The target is the N-acetyltransferase domain of alpha-tubulin N-acetyltransferase from Aedes aegypti: MEFRFNCHPLFRQRIVRINNSLLPTGFVAQHRREALDATAQISEIINFVGQLSAQAQGLSNPVTTSQKLRNSDHHIYLMFESNQKHGLVVGILKVGRKSLYVFDQNGETVNVTAPCVLDFYVHESRQRGGLGRELFDHMLKEENIHPEEMAIDRPSEKLLGFLQKHYGLYKKIPQMNNFVVYEGFF

The starting design is a 69-residue minibinder: SMSADEFRSALRDLSSASSSRESQMESLRNLANALNDDDDDGDDSEERFSLFREMKRLYMRLRSREESQ

Structure prediction before any mutation:
């Protein structure tokens, strides 16, 4: 995904974490104008990639927008590929802690707060190159969590297959909502 | 965001519906998802948990219908 502005200054690393400030963690601006421009650029990136993620999932409305991130305590991870032009944003992963009503291993109702996968998209041109695992592994390290500890919001069959292939997650605890929860969650 | 009374009304309507088991299960799933997506301030936490238990009871009834077929 290419933009009308140079993305390289926003991506001092291959993967950056964005919170509700709409700036990468550790982003430093010399002037207020630079911070305002970076915020606007990050907002445009999030909105465009969120739209592509929604289209890939067949959703009429994006789950991920800059406004939704600004109004939350979620984290967005953006993945970047450097080039000799503006660079390419190639993936997005949104996570956040949520209070959930779920069934435990005995089928009993519980209310828990857990880290959740809320949106995950790698551009089609890059989906076979291991970039999804690189992005997800980076998130797990930054959030300091194991993959079985997460609840997965409305996972596609592709995402379920990805989690089984790379993290061995396949034994689900049955739920009546759209969250998928695996053994080891509790 | 839905109030506890709105959730209860929707659940009651769903329980009395004459639609197919699959349609009822899908509607129940949507209602359970709405409960998890609500950013309630916590004043209704006991009532919301009670609503989730009511949803579970309907869920178990709908599963029981499948098993008896």
């Amino acid at each position: 995904m290419e933009f009308r502005f140079n993305c390289h200054p926003l991506f001092r690393q291959r993967i950056v974490r964005i919170n509700n400030s709409l700036l990468p963690t550790g982003f430093v601006a010399q002037h207020r104008r630079e911070a305002l421009d970076a915020t606007a650029q990050i907002s445009e990136i999030i909105n465009f990639v969120g739209q592509l993620s929604a289209q890939a999932q067949g959703l009429s409305n994006p789950v991920t927008t800059s406004q939704k991130l600004r109004n939350s305590d979620h984290h967005i991870y953006l993945m970047f590929e450097s080039n000799q032009k503006h660079g390419l944003v190639v993936g997005i992963l949104k996570v956040g802690r949520k209070s959930l009503y779920v069934f435990d291993q005995n089928g009993e109702t519980v209310n828990v707060t857990a880290p959740c996968v809320l949106d995950f998209y790698v551009h089609e041109s890059r989906q076979r190159g291991g970039l999804g695992r690189e992005l997800f592994d980076h998130m797990l390290k930054e959030e300091n969590i194991h993959p079985e500890e997460m609840a997965i919001d409305r996972p596609s069959e592709k995402l379920l297959g990805f989690l089984q292939k790379h993290y061995g997650l396949y034994k689900k605890i049955p739920q009546m909502n759209n969250f998928v929860v695996y053994e080891g969650f509790f | 965001s839905m109030s506890a009374d709105e959730f209860r009304s929707a659940l009651r309507d769903l329980s009395s519906a004459s639609s197919s088991r699959e349609s009822q299960m899908e509607s129940l799933r949507n209602l359970a998802n709405a409960l998890n997506d609500d950013d309630d301030d916590g004043d209704d936490s006991e009532e919301r948990f009670s609503l989730f238990r009511e949803m579970k009871r309907l869920y178990m009834r709908l599963r029981s219908r499948e098993e008896s077929q």

The site comprises the target's strand residues Lys98 to Phe103 and Gly107 to Asn111, and a loop carrying Met176, Asn177 and Asn178. Binder helix 2 meets the loop and the first strand, while helix 3 lies across both strands and reaches Met176. Binding has not been measured; all structures and outcomes here are computed predictions. Each round makes one or more replacements in the working design, the best so far, and is compared with it.

Round 1 changes serine 45 to leucine in binder helix 3, where the serine only grazes target Tyr101. The result is a predicted loss, and serine stays. Leucine engages Tyr101 no more closely, and binder Leu28 loses contact with target Met176. The added bulk may shift the helices without burying useful surface.

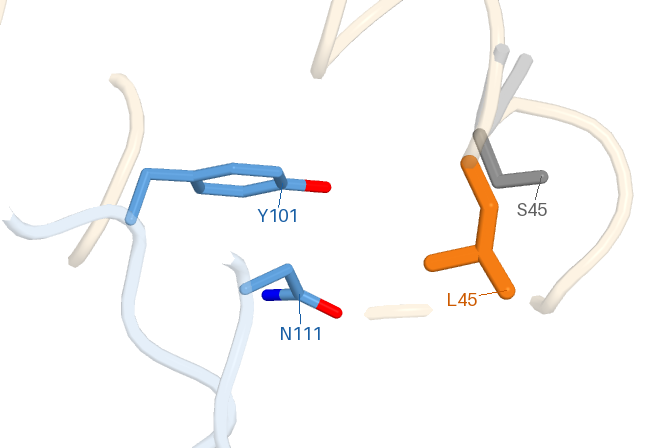
Serine 45 to leucine is shown near Tyr101 and Asn111, with the old side chain gray, the new one orange and target residues blue. The close-ups each come from a single predicted structure, whose polar contacts are dashed; the description keeps to bonds found in a majority of the models.

Round 2 combines leucine 28 to isoleucine with asparagine 36 to arginine, both in helix 2. Leu28 rests on target Met176, while Asn36 touches target Leu100 and hydrogen-bonds to the Tyr101 backbone. A large predicted loss follows, and neither is kept. The binder can no longer be placed reliably on the target. Arginine may be too long to reproduce the backbone bond, but its effect cannot be separated from that of isoleucine.

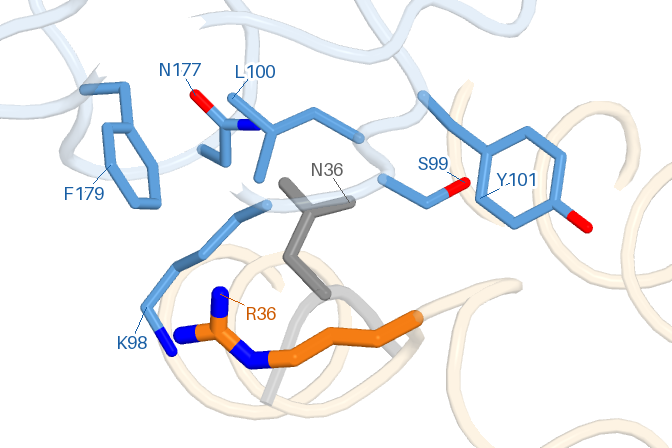
Asparagine 36 to arginine is shown with target residues including Lys98, Leu100 and Tyr101.

Round 3 pairs leucine 28 to isoleucine with arginine 29 to isoleucine. The original residues lie against the target loop, Leu28 at Met176 and Arg29 at Asn177 and Asn178. The pair is dropped after a large predicted loss. The binding position is again uncertain. Isoleucine branches close to the backbone and suits a helix less well than either original residue, so one or both replacements may unsettle helix 2.

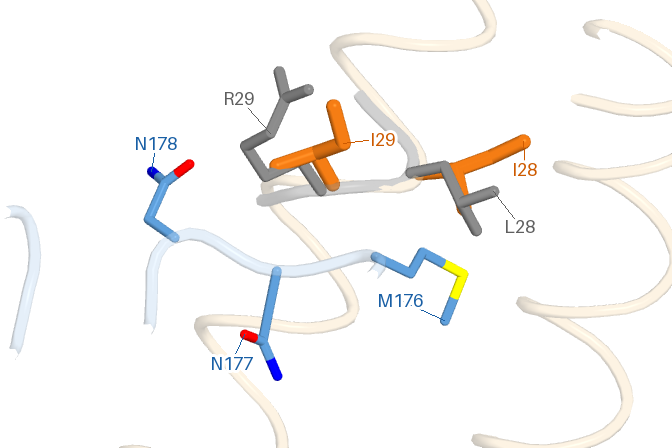
Leucine 28 to isoleucine and arginine 29 to isoleucine appear beside target Met176, Asn177 and Asn178.

Round 4 changes arginine 29 to leucine and arginine 53 to asparagine. Arg29 touches target Asn177 and Asn178, and Arg53, in helix 3, touches target Thr109. This gives a predicted loss, so both arginines remain. Leu29 contacts target Met176 instead, and Asn53 hydrogen-bonds to Thr109. Binder Ala32, Phe52 and Lys56 lose their contacts with target Asn177, Val102 and Thr109, respectively, which probably outweighs the new interactions.

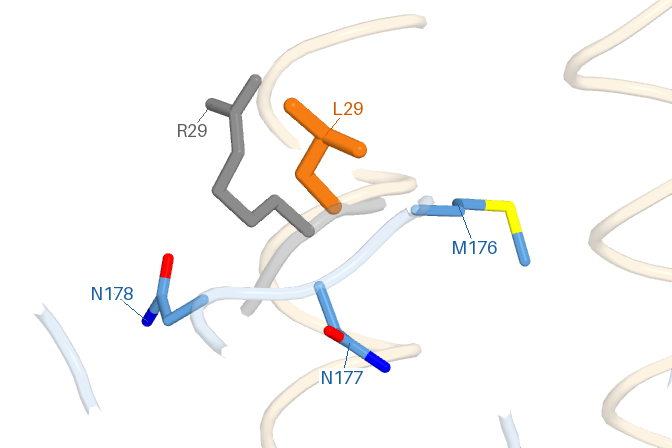
Arginine 29 to leucine is shown with target Met176, Asn177 and Asn178.

Round 5 changes phenylalanine 49 to methionine in helix 3, where the ring lies on target Tyr101, Thr109, Val110 and Asn111. A predicted gain brings Met49 into the working design. Methionine touches the same residues, so the contacts alone do not explain the gain. Its flexible, nonpolar chain may follow the strand surface better than a rigid ring.

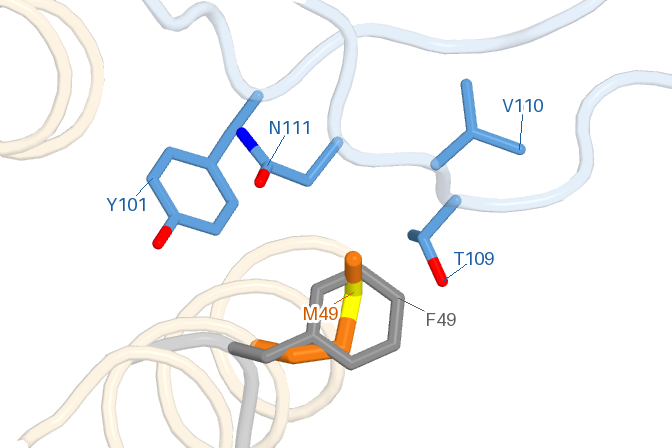
Phenylalanine 49 to methionine is shown with target Tyr101, Thr109, Val110 and Asn111.

Round 6 combines asparagine 33 to histidine in helix 2 with methionine 55 to tryptophan in helix 3. Asn33 touches target Asn177 and Asn178 and hydrogen-bonds to the latter's backbone; Met55 sits against target Met176. The predicted loss is large, and both are discarded. No dependable arrangement of the complex emerges. Histidine may break the backbone bond, or tryptophan may crowd Met176, or both.

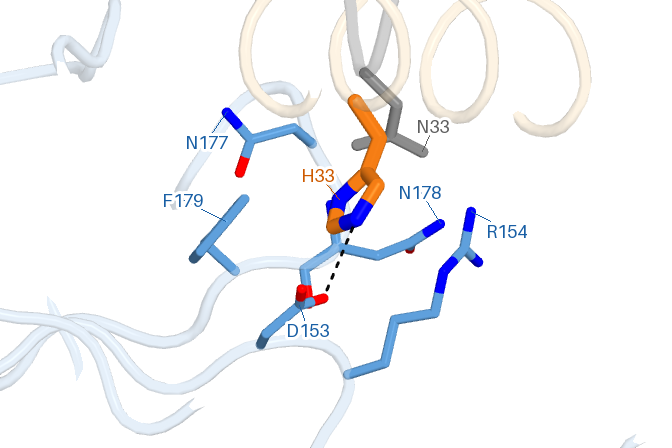
Asparagine 33 to histidine appears among target residues including Arg154, Asn177 and Asn178.

Round 7 changes alanine 10 to arginine in helix 1, at a position with no lasting target contact. The prediction is essentially unchanged, and alanine stays. Arginine does not engage the target either, which probably explains why its charge matters little.

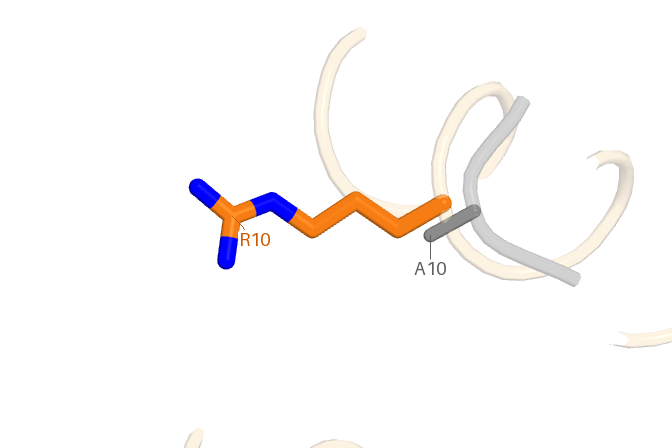
Alanine 10 to arginine is shown, with no target residue near enough to draw.

Round 8 changes phenylalanine 52 to tryptophan. This helix 3 ring spans the target's strands and loop, touching Tyr101, Val102, Phe103, Thr109 and Met176. A large predicted loss leaves Phe52 in place. Tryptophan adds a hydrogen bond to Thr109 but gives up Val102 and Phe103. Binder Asn36 gains packing against Tyr101, while binder Leu35 loses it, and Met49 parts from target Val110 and Asn111. The larger ring seems to fit poorly and displace its neighbors.

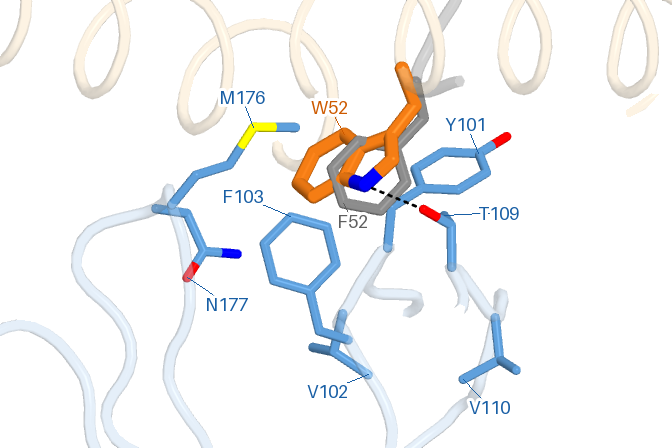
Phenylalanine 52 to tryptophan is shown with target residues including Tyr101, Phe103, Thr109 and Met176.

Round 9 pairs asparagine 33 to leucine with tyrosine 59 to histidine. Asn33 meets target Asn177 and bonds to the Asn178 backbone, and Tyr59, in helix 3, covers target Phe103 and Met176. Together they bring a large predicted loss and are set aside. Leu33 contacts target Arg154 and Phe179 instead, His59 keeps only Met176, and binder Ala32 loses Asn177. The missing hydrogen bond and the reduced cover of Phe103 are both plausible causes.

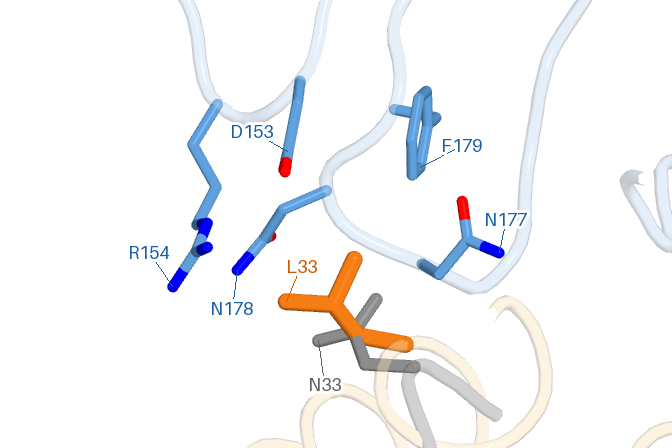
Asparagine 33 to leucine is shown with target residues including Arg154, Asn178 and Phe179.

Round 10 changes glutamate 22 to serine and arginine 53 to lysine. Glu22, in helix 2, has no stable target contact, whereas Arg53 leans on target Thr109. Neither gain nor loss is predicted, and the working design stands. Ser22 stays off the interface and Lys53 retains Thr109, suggesting that either long, basic side chain serves there.

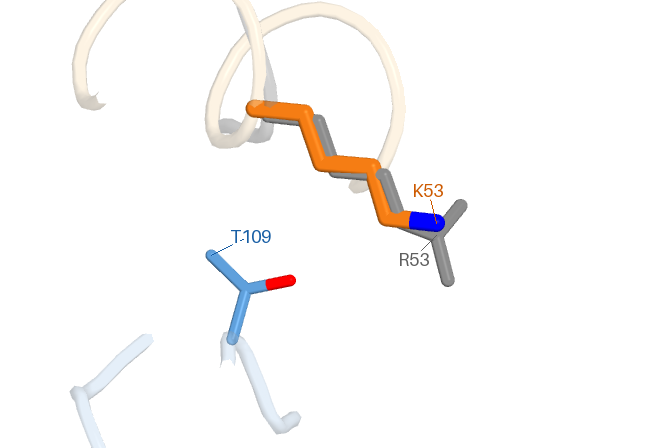
Arginine 53 to lysine appears beside target Thr109.

Round 11 changes phenylalanine 52 to valine, at the ring that contacts target Tyr101, Val102, Phe103, Thr109 and Met176. The outcome is a large predicted loss, and valine is not kept. It reaches only Tyr101 and Thr109, and binder Arg53 and Lys56 also lose Thr109. Valine is probably too short to bridge the strands and the loop.

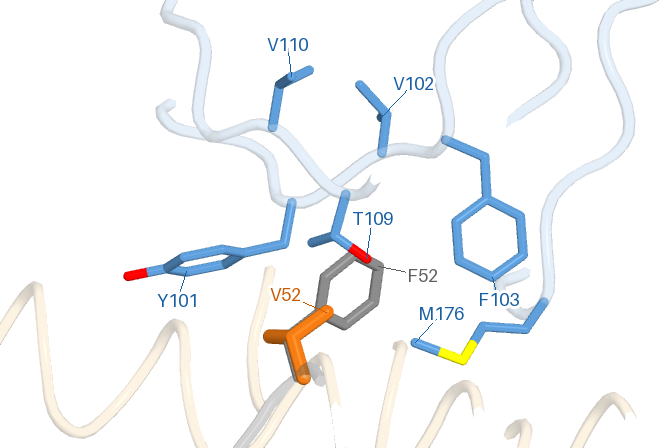
Phenylalanine 52 to valine is shown with target residues including Tyr101, Phe103, Thr109 and Met176.

Round 12 combines leucine 14 to isoleucine in helix 1 with leucine 51 to isoleucine in helix 3. Neither leucine touches the target consistently. There is a predicted gain, and both replacements join Met49 in the working design. The isoleucines also lie outside the interface, so target contacts offer no explanation. Either or both may improve packing within the binder.

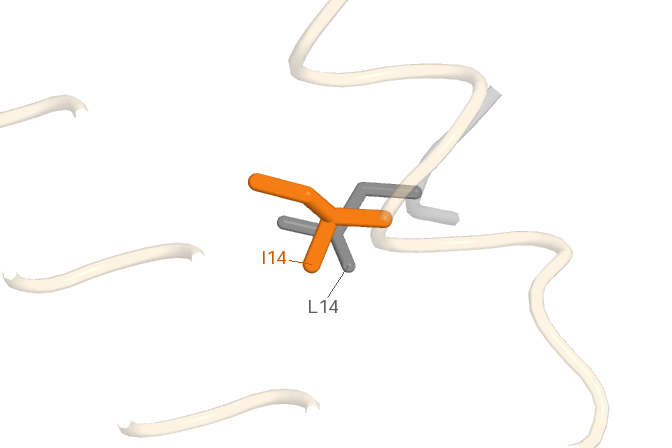
Leucine 14 to isoleucine is shown, with no target residue close enough to appear.

Round 13 changes serine 64 to arginine, late in helix 3 and without a persistent target partner. The predicted outcome is about level, so serine remains. Arginine finds no partner either, consistent with a position beyond the binding surface.

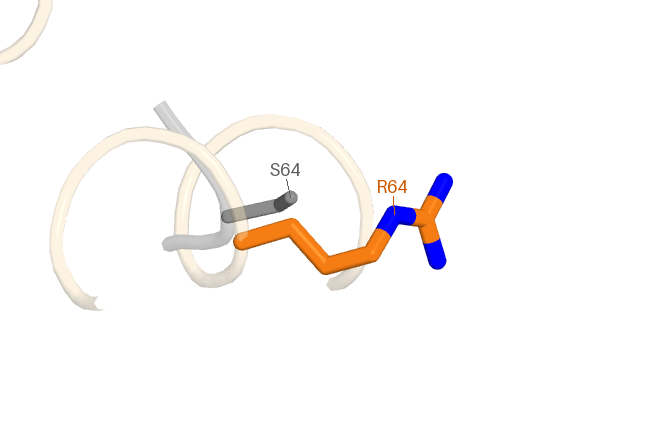
Serine 64 to arginine is shown, with the target too distant to draw.

Round 14 changes glycine 42 to serine, a binder loop position that makes no sustained target contact. No appreciable change is predicted, and glycine is retained. Serine likewise stays clear of the target, and the loop apparently does not depend on glycine's flexibility.

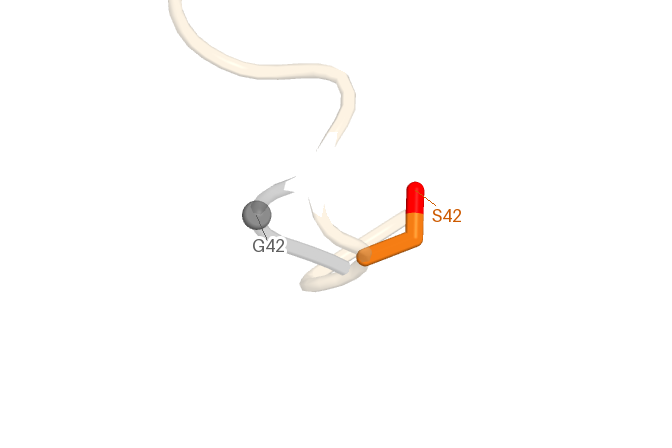
Glycine 42 to serine is shown, with no target residue nearby.

Round 15 changes phenylalanine 52 to methionine, where the ring sits among target Tyr101, Val102, Phe103, Thr109 and Met176. A predicted loss results, and phenylalanine stays. Methionine keeps all those partners, but binder Met49 loses target Asn111 and binder Arg53 loses Thr109. Retaining the partners may be why it costs less than tryptophan or valine, while the flat phenyl ring probably supports the surrounding contacts better.

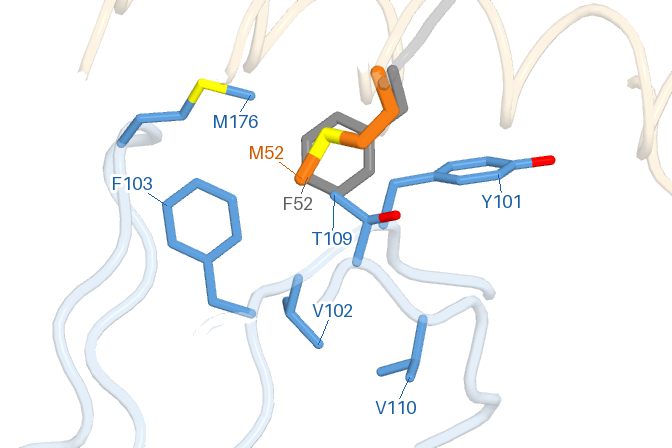
Phenylalanine 52 to methionine is shown with target residues including Tyr101, Val102, Phe103, Thr109 and Met176.

The best design overall comes from round 12 and carries Ile14, Met49 and Ile51. It shows a large predicted gain over the start, and its interface is modelled with confidence. Its sequence is: SMSADEFRSALRDISSASSSRESQMESLRNLANALNDDDDDGDDSEERMSIFREMKRLYMRLRSREESQ

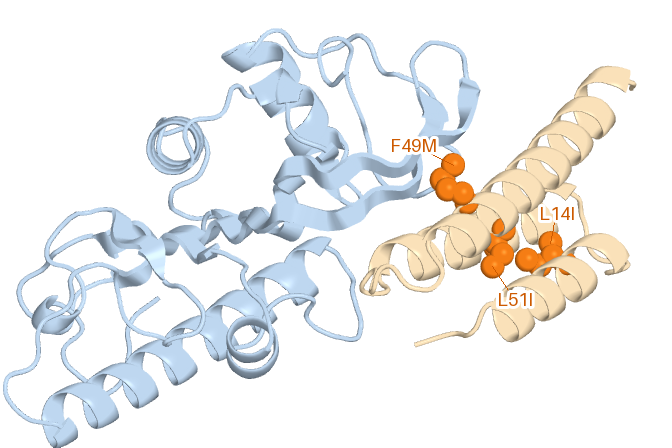
The final complex is shown with the target pale blue, the binder pale orange and side chains that differ from the start as orange spheres.

Against this target, the predictions favor a nonpolar helix face centered on binder Phe52, which links the target's strands to Met176. A larger ring or a short, branched chain there brings a large predicted loss, and even methionine falls short. At binder position 49 the preference reverses, with methionine favored over phenylalanine. Binder Leu28, Ala32, Met55 and Tyr59 surround target Met176, and Tyr59 also covers target Phe103.

Around this core, the favored designs keep short amides at binder positions 33 and 36, which hydrogen-bond to the target backbone, and a long, basic residue at 53. Binder Asp37 and Lys56 form modelled salt bridges with target Lys98 and Glu108, respectively, though no round tests them. The predictions disfavor the replacements tried at binder positions 28, 29, 33, 36, 55 and 59, including isoleucines in helix 2 and extra bulk beside target Met176, but these occur only in pairs, so their individual costs are unknown. Away from the interface, polar replacements make little predicted difference, while Ile14 and Ile51 are favored together.